# Reading a minibinder's interface with a cobalamin-binding protein

Our starting design is a 66-residue minibinder that lays two helices against a cobalamin-binding protein from Eubacteriales.

Target (possibly one domain of the protein): MENIEKTLFDISEAVKAFDKEKTAKLVRVLVEKEVEPKKIIRDGLIIGIDYVIGKFKTLEYFLPQLIYASEAVQSGIDVLLENLDSDSRKELIKGKVVIGTTRGDIHDVGKNIFSTLLTASGYEVIDLGIDKSIDDFIDRAEDVGADIIAISCLMTTSLAQLKELVQDLKRLNVRNKYKVIVGGGAVQREFAEEIGADGYALEASDGVELCRKILESKEV

Starting binder: MSSSDDDDEAEEKLLEKLAEILEKAEEYAEENEDEDGGSGDSENRRRAINRLAFILFIMARLLSAN

Co-folded model of the target and the binder:
Amino acid sequence: MENIEKTLFDISEAVKAFDKEKTAKLVRVLVEKEVEPKKIIRDGLIIGIDYVIGKFKTLEYFLPQLIYASEAVQSGIDVLLENLDSDSRKELIKGKVVIGTTRGDIHDVGKNIFSTLLTASGYEVIDLGIDKSIDDFIDRAEDVGADIIAISCLMTTSLAQLKELVQDLKRLNVRNKYKVIVGGGAVQREFAEEIGADGYALEASDGVELCRKILESKEV
Amino acid sequence: MSSSDDDDEAEEKLLEKLAEILEKAEEYAEENEDEDGGSGDSENRRRAINRLAFILFIMARLLSAN
């Protein structure tokens, strides 16, 4: 009892000290003692990162301190994940999203915001980047077993590629495998409906809620 | 044992902190976009936001697991 509680305290202190190697070592000690992951997280890792978050809110710390603390916590989380089977790890992720912009489109700010919000909401995001062909989207989605293909398009000259993507999914007999969402300044709702996309998002925050709704209907 | 209500409350509070931090991190990114010291700083900020979001999400999910 005292030895475990001391180690939990030491984990929180290691996170506060931005010591990722010590954090991982101490977490491994508790894992080897069969301490539940919930207890390690609640009473060790969260205590440490919450302190740093508090300092960030009061402007005593800034983004670099969050980075360092995050790296320390991640080192501890990695140890916890090593002890889960692959099926258990897959249950932690809400879904897989392949995201990118169409060929000829180099605008990535909206896509990057969307990618960050999806990650924060529990999606595994496979970000292709910008200026990607429809084959790039389809091939990657097949390779990783994606649930959603998300395409950002800010160029009206690229809109035909969104239609071709949906048509190619049908031609390859894989349309039912993927939910297709489209967004970006060039895309209107009427166009998304015309091409048979599963959803349309005007803003990145709308896209996160759309992903949640689409995947809930898929589970039924 | 601890009730599932306690774990749900801890998860909810963690997700609220996640939202606050992402909002603040986006404010930092926007404020520093015009002070382009190089693409490396922008990439580092984006990577940091993604890492923090991933970590907070994983912790929340592990708290809600059986």
């Amino acid at each position: 009892m005292e030895n475990i509680e001391k180690t939990l305290f030491d984990i929180s202190e290691a996170v506060k000290a931005f010591d990722k190697e010590k954090t991982a070592k101490l977490v491994r000690v508790l894992v080897e003692k069969e301490v539940e992951p919930k207890k390690i997280i609640r009473d060790g890792l969260i205590i440490g990162i919450d302190y740093v978050i508090g300092k960030f809110k009061t402007l005593e710390y800034f983004l670099p301190q969050l980075i360092y603390a995050s790296e320390a916590v991640q080192s501890g989380i990695d140890v916890l994940l090593e002890n889960l089977d692959s099926d258990s790890r897959k249950e932690l992720i809400k879904g897989k999203v392949v995201i990118g912009t169409t060929r000829g489109d180099i605008h990535d700010v909206g896509k990057n915001i969307f990618s960050t919000l999806l990650t924060a909401s529990g999606y595994e995001v496979i970000d292709l980047g910008i200026d990607k062909s429809i084959d790039d989207f389809i091939d990657r989605a097949e390779d990783v077993g994606a649930d959603i293909i998300a395409i950002s398009c800010l160029m009206t000259t690229s809109l035909a590629q969104l239609k071709e993507l949906v048509q190619d999914l049908k031609r390859l007999n894989v349309r039912n495998k993927y939910k297709v969402i489209v967004g970006g300044g060039a895309v209107q709702r009427e166009f998304a409906e015309e091409i048979g996309a599963d959803g349309y998002a005007l803003e990145a925050s709308d896209g996160v809620e759309l992903c949640r709704k689409i995947l809930e209907s898929k589970e039924v | 044992m601890s009730s599932s209500d306690d774990d749900d409350e801890a998860e909810e509070k963690l997700l609220e902190k996640l939202a606050e931090i992402l909002e603040k991190a986006e404010e930092y990114a926007e404020e520093n976009e015009d002070e382009d010291g190089g693409s490396g700083d922008s990439e580092n900020r984006r990577r940091a936001i993604n890492r923090l979001a991933f970590i907070l999400f994983i912790m929340a999910r592990l708290l809600s697991a059986n």

The binder's first helix runs past target Arg42, Ile46, Asp50 and Phe56. Its second lies between the target helix bearing Leu66 to Ile77 and the stretch from Asn112 to Gly122. Every structure and outcome here is computed, and none is a laboratory measurement.

Each mutant is made from the template, the best design so far, and compared with it. Changes are always in the binder, and target residues are marked as such.

## Along the two helices

Would we regret ordering Arg46 to Gln, Ala48 to Arg and Ile58 to Lys? The original residues touch target Asn112, Ile67 and Ile93, respectively.

Prediction: Probably; binding gets worse, and we keep the template. The mutant cannot be placed reliably, perhaps because two charged side chains now face hydrophobic isoleucines.

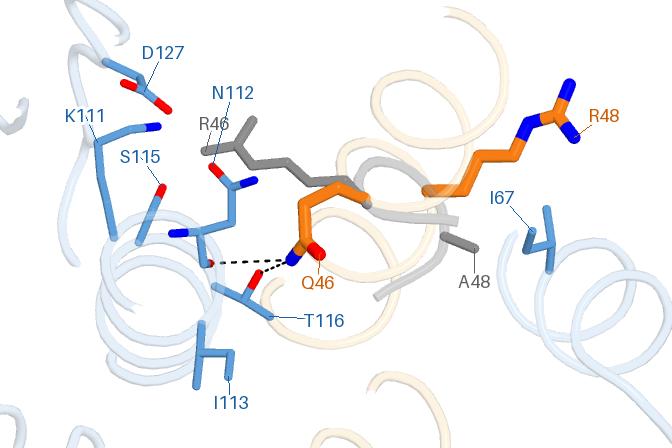
Arg46 to Gln and Ala48 to Arg near target Asn112 and Ile67, with old side chains gray, new ones orange and target residues blue. In every panel, a dashed line is a polar contact in that particular model; the discussion ignores those that don't recur across predictions.

Can Lys17 to Tyr with Lys24 to Gly be regarded as beneficial? Lys17 forms a salt bridge with target Asp50 but sits near the like-charged target Lys57. Lys24 rests against target Phe56.

Prediction: Yes, binding benefits, and this becomes the template. Tyr17 hydrogen-bonds to target Asp50 and covers Ile53, while binder Lys13 takes up the salt bridge. Gly24 makes no lasting contact. Trading charge repulsion for nonpolar contact may explain the gain.

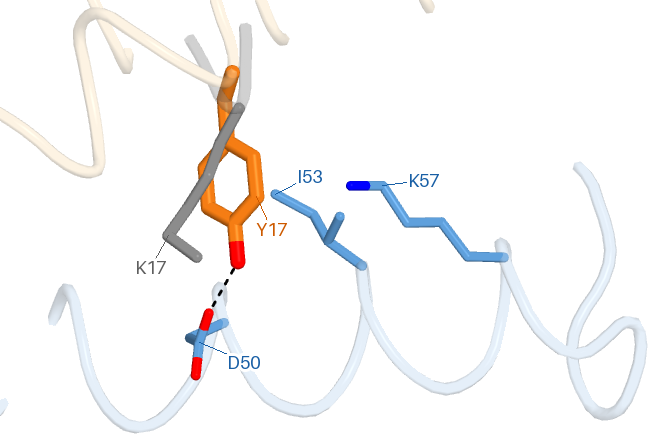
Lys17 to Tyr beside target Asp50, Ile53 and Lys57.

Does a mutant with Leu22 to Ala, Leu52 to Met and Met59 to Glu bind more strongly? Leu22 touches target Ala120, Leu52 touches target Ile49, and Met59 lies among target Ile41, Leu45, Ile46, Val73 and Ile77.

Prediction: No, it appears to bind far more weakly, so the template stays. No dependable arrangement emerges. Glu59 is the chief suspect, since burying a carboxylate among hydrocarbons strips it of water without offering a partner.

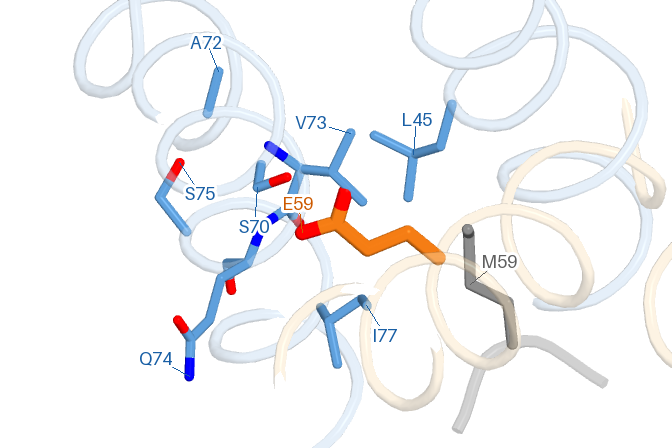
Met59 to Glu, laid onto the earlier design's pose, near target Leu45, Val73 and Ile77.

Are Asp7 to Asn, Ile55 to Leu and Phe57 to His favourable or unfavourable? Asp7 pairs with target Arg42, Ile55 spans target Ser70 to Ile77, and Phe57 meets target Ser121 and Gly122.

Prediction: Favourable, and all three carry forward. Asn7 hydrogen-bonds to target Arg42, Leu55 retains target Ser70 and Gln74, and His57 adds target Ala120. With a salt bridge and some hydrophobic contacts gone, the gain has no obvious explanation.

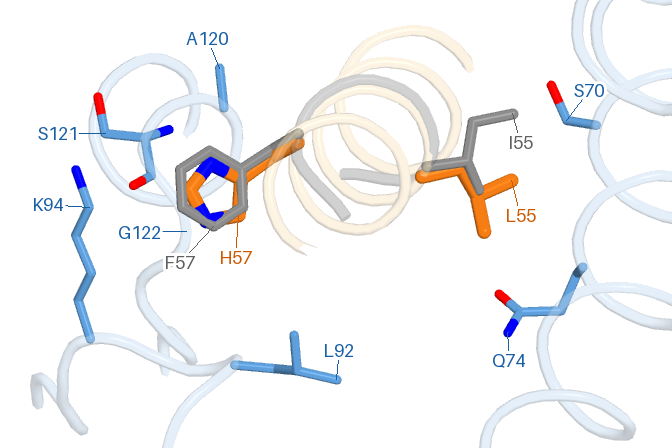
Phe57 to His and Ile55 to Leu, with target Ala120, Ser121, Gly122, Ser70 and Gln74.

Is the interaction likely to be reinforced by Gly24 to Ile and Ala65 to Gln? Gly24 has no regular partner, and Ala65, in the binder's tail, makes a backbone hydrogen bond with target Lys38.

Prediction: Yes, likely reinforced, giving a new template. Gln65 keeps that bond, and Ile24 settles against target Phe56. Isoleucine plausibly helps by covering the ring and supporting the helix better than glycine.

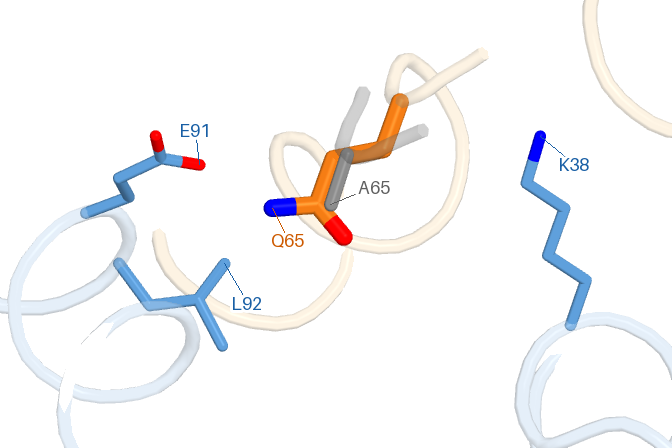
Ala65 to Gln near target Lys38, Glu91 and Leu92.

## The polar edge and the hydrophobic face

Would we regret Asp34 to Arg, Arg46 to Trp and Asn50 to Arg? Asp34 lies in a loop without a steady partner, Arg46 pairs with target Asp108, and Asn50 hydrogen-bonds to target Thr116.

Prediction: Probably; binding weakens, and the template stands. Arg34 finds no partner and Trp46 gives up the salt bridge. Arg50 gains one with target Asp127, but binder Arg47 loses its bond to that residue's backbone. The contacts single out no culprit.

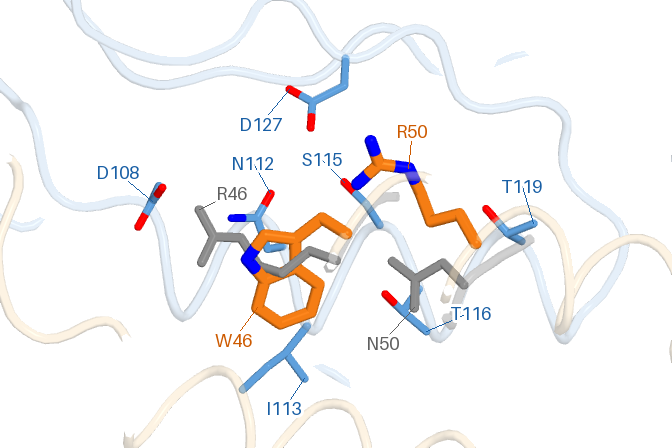
Asn50 to Arg and Arg46 to Trp near target Asp108, Asn112, Thr116 and Asp127.

Do Asp6 to Lys, Glu26 to Ile and Leu52 to Ile benefit engagement? Asp6 lies against target Arg42, Glu26 grazes target Thr116, and Leu52 touches target Leu66 and Ser70.

Prediction: Yes, they are beneficial and enter the template. Lys6 still touches target Arg42, Ile26 rests properly on target Thr116, and Ile52 meets target Leu66 and Ile67. Better nonpolar fit is a reasonable explanation.

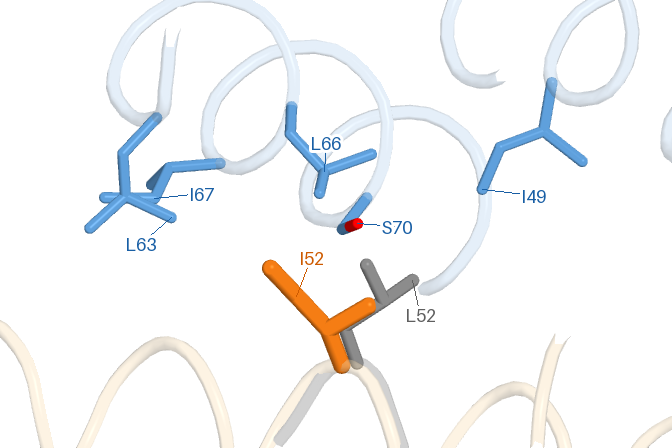
Leu52 to Ile beside target Leu66, Ile67 and Ser70.

Is binding stronger with Lys13 to Arg, Leu14 to Gln and Arg45 to Lys? Lys13 pairs with target Asp50, Leu14 covers target Ile46, and Arg45 leans on target Leu63.

Prediction: No, it appears much weaker, and we discard the mutant. Its position on the target becomes uncertain. Two changes preserve charge, so suspicion falls on replacing leucine with a polar amide.

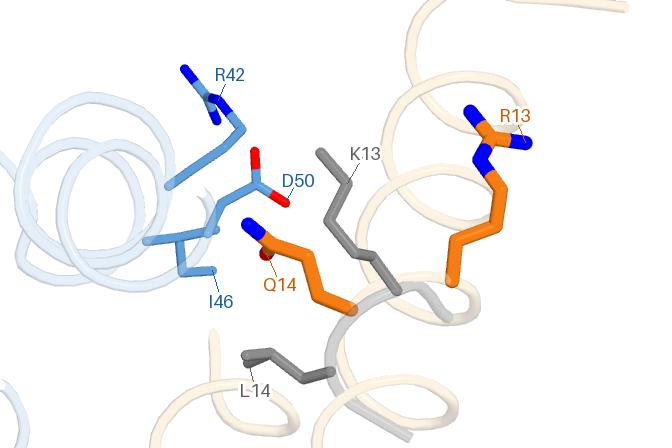
Leu14 to Gln and Lys13 to Arg, laid onto the earlier design's pose, near target Arg42, Ile46 and Asp50.

Which way do Arg47 to Phe, Arg61 to His and Gln65 to Gly move binding? Arg47 hydrogen-bonds to the target backbone at Asp127 and Leu128, and Arg61 does so at Glu91. Gln65 makes the backbone bond with target Lys38.

Prediction: They are strongly unfavourable, so the template holds. His61 keeps its bond, but Phe47 disengages and Gly65 only brushes target Lys38. Losing hydrogen bonds at both ends of the second helix may loosen it.

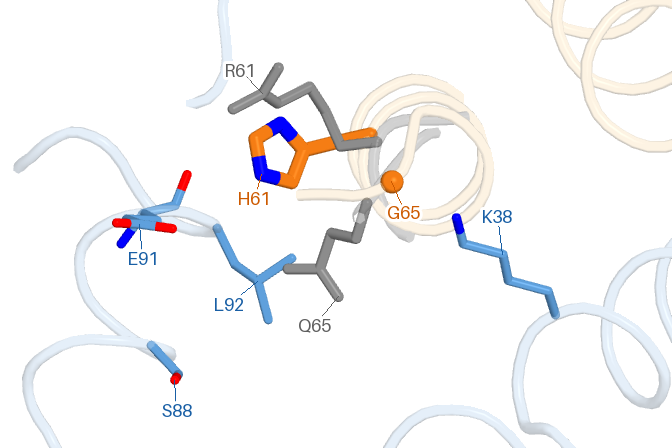
Arg61 to His and Gln65 to Gly near target Lys38, Glu91 and Leu92.

Will Glu20 to Thr, Glu33 to Arg and Leu55 to Ile reinforce the interaction? Glu20 pairs with target Lys57, Glu33 sits near the like-charged target Asp108, and Leu55 reaches from target Ser70 to Ile77.

Prediction: No, they likely undermine it, and none is kept. Arg33 gains no partner, Thr20 forfeits the salt bridge, and Ile55 loses target Ile77. Either loss could matter, and leucine's appearance in an earlier gain fits a preference for it here.

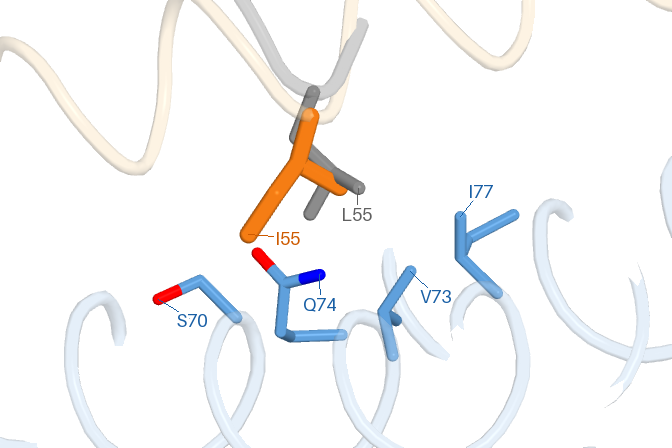
Leu55 to Ile against target Ser70, Val73, Gln74 and Ile77.

## The middle of the second helix and its surroundings

Would Ile52 to Tyr, Ala53 to Phe and Phe54 to His be a regrettable order? Ile52 touches target Leu66 and Ile67, Ala53 skims target Thr119, and Phe54 meets target Ile93, Tyr123 and Glu124.

Prediction: Very probably; binding gets far worse, and the template remains. No convincing complex forms. Two added rings may crowd the interface, while histidine makes position 54 more polar.

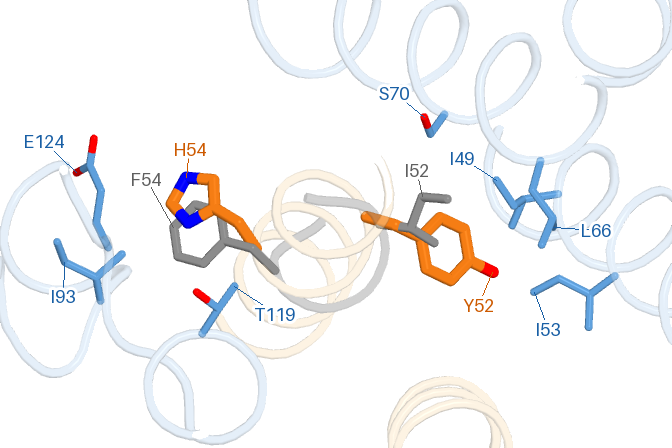
Ile52 to Tyr and Phe54 to His near target Leu66, Ser70, Ile93 and Glu124.

Can Asn7 to Gln, Arg46 to Lys and Ile58 to Phe be counted as beneficial? Asn7 hydrogen-bonds to target Arg42, Arg46 bonds with target Asp108 and Asn112, and Ile58 touches target Leu92.

Prediction: No, they are severely detrimental and are dropped. The binder finds no clear placement. The first two changes are conservative, so Phe58 may be too bulky for its site.

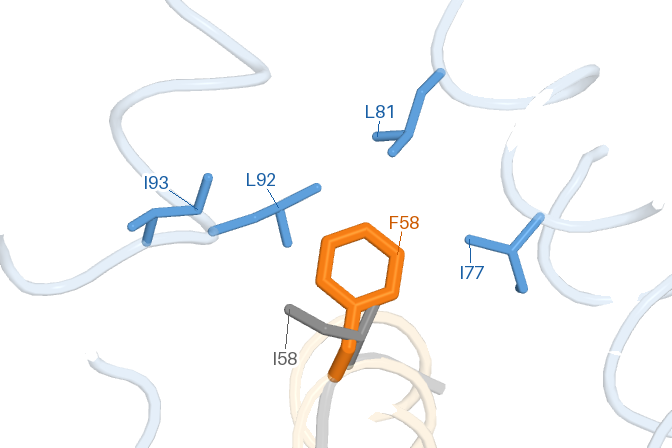
Ile58 to Phe among target Ile77, Leu81, Leu92 and Ile93.

Do Tyr17 to Leu, Leu22 to Met and Arg46 to Ala give stronger binding? Tyr17 engages target Asp50 and Ile53, Leu22 touches target Ala120, and Arg46 holds target Asp108 and Asn112.

Prediction: No, it appears comparable, and we keep the template. Leu17 retains both neighbours without the hydrogen bond, Met22 adds target Thr116, and Ala46 loses the salt bridge. Those polar bonds seem dispensable, unless new contacts compensate.

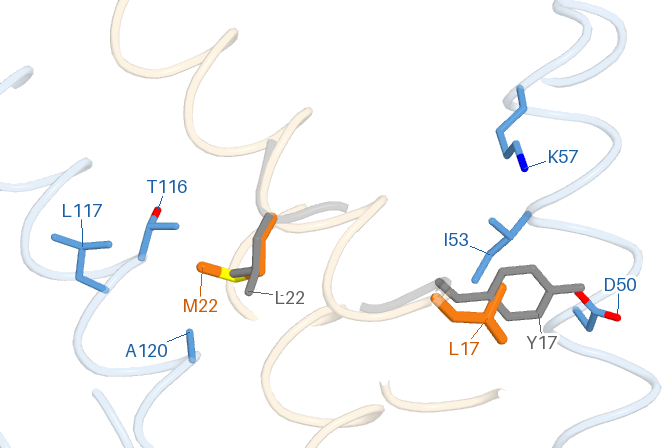
Tyr17 to Leu and Leu22 to Met near target Asp50, Ile53, Thr116 and Ala120.

Are Leu14 to Met, Arg46 to Ile and Phe54 to Ser favourable or unfavourable? Leu14 covers target Ile46, Arg46 pairs with target Asp108, and Phe54 lies against target Ile93, Tyr123 and Glu124.

Prediction: Strongly unfavourable, so the template is unchanged. Met14 keeps its contact and Ile46 of the binder loses the salt bridge, while Ser54 just grazes target Thr119. Since alanine at 46 seems tolerated, the space vacated by Phe54 is the likelier cause.

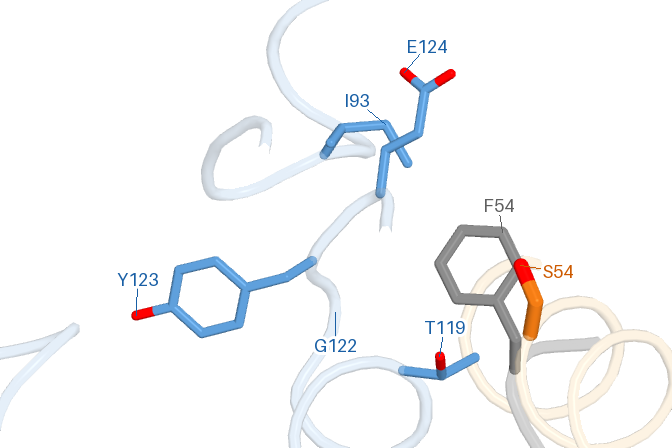
Phe54 to Ser near target Ile93, Thr119, Tyr123 and Glu124.

Is the interaction reinforced by Glu43 to Ile and Ile52 to Thr? Glu43 brushes target Gly129 and Ile130, and Ile52 rests on target Leu66 and Ile67.

Prediction: No, likely undermined, and we set both aside. Ile43 remains peripheral. Thr52 hydrogen-bonds to target Ser70 but loses Ile67, and binder Leu55 loses target Val73 and Ile77. One hydrogen bond apparently cannot repay the lost hydrophobic contact.

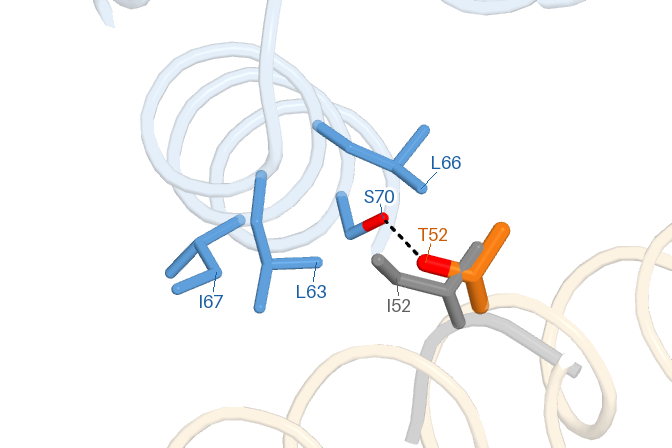
Ile52 to Thr beside target Leu66, Ile67 and Ser70.

## Around the target's aspartates

Would we regret Tyr17 to Lys, Arg46 to Trp and Arg47 to Lys? Tyr17 engages target Asp50 and Ile53, Arg46 pairs with target Asp108, and Arg47 bonds to the target backbone at Asp127 and Leu128.

Prediction: Very likely; binding falls sharply, and the template stays. Lys17 pairs with target Asp50 but uncovers Ile53, Trp46 touches target Asn112 and Ile113, and Lys47 disengages. Like phenylalanine, lysine seems unable to replace Arg47's hydrogen-bonding guanidinium group.

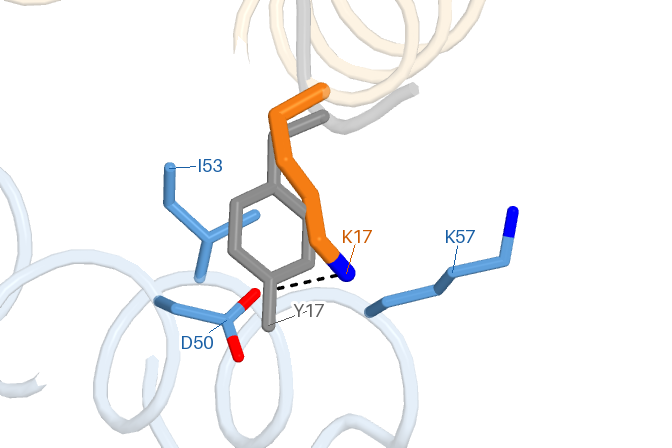
Tyr17 to Lys beside target Asp50, Ile53 and Lys57.

Can Asn50 to Arg, Phe54 to Met and Arg61 to Gln be regarded as beneficial? Asn50 hydrogen-bonds to target Thr116, Phe54 meets target Ile93, Tyr123 and Glu124, and Arg61 bonds to the backbone of target Glu91.

Prediction: Yes, binding benefits, and this becomes the template. Arg50 pairs with target Asp127, Met54 fits against target Thr119 and Tyr123, and Gln61 touches target Leu92. Methionine may supply nonpolar bulk that serine and histidine lack. Arg50 also appears in a weaker mutant, so its own contribution is uncertain.

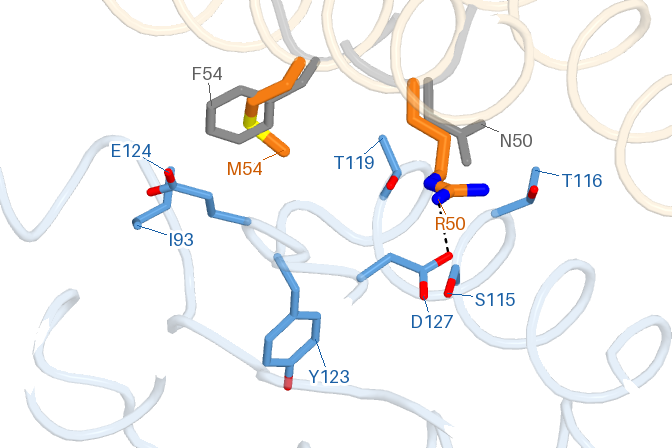
Phe54 to Met and Asn50 to Arg near target Thr119, Tyr123 and Asp127.

## What this target wants

That last mutant is the overall best, with a confidently modelled interface and far better predicted binding than the start.

Final binder: MSSSDKNDEAEEKLLEYLAEILEIAIEYAEENEDEDGGSGDSENRRRAIRRIAMLLHIMAQLLSQN

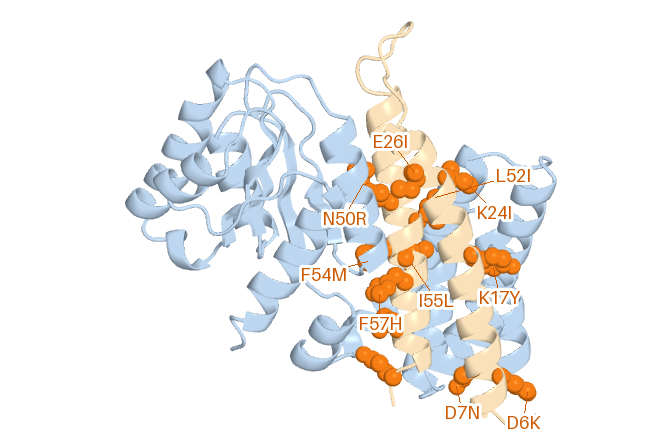
The whole final complex, target pale blue and binder pale orange, with side chains that differ from the start as orange spheres.

Because changes come in groups, preferences at single positions are inferences. The predictions favour a hydrophobic face on the second helix: Ile52 against target Leu66 and Ile67, Leu55 and Met59 against target Val73 and Ile77, Ile58 against target Leu92, and a sizeable nonpolar residue such as Met54 against target Tyr123.

On the first helix, they favour Leu14 over target Ile46, tyrosine or leucine at 17 over target Ile53, and isoleucines at 24 and 26 against target Phe56 and Thr116.

Around the edge, they favour keeping Arg47's bond to the target backbone at Asp127, Glu20's salt bridge with target Lys57, and the tail's bond with target Lys38. Arg46's salt bridge looks more negotiable.

The predictions argue against charged or polar side chains on the hydrophobic face, added rings at 52, 53 or 58, a small residue at 54, and lysine at 17 or 47.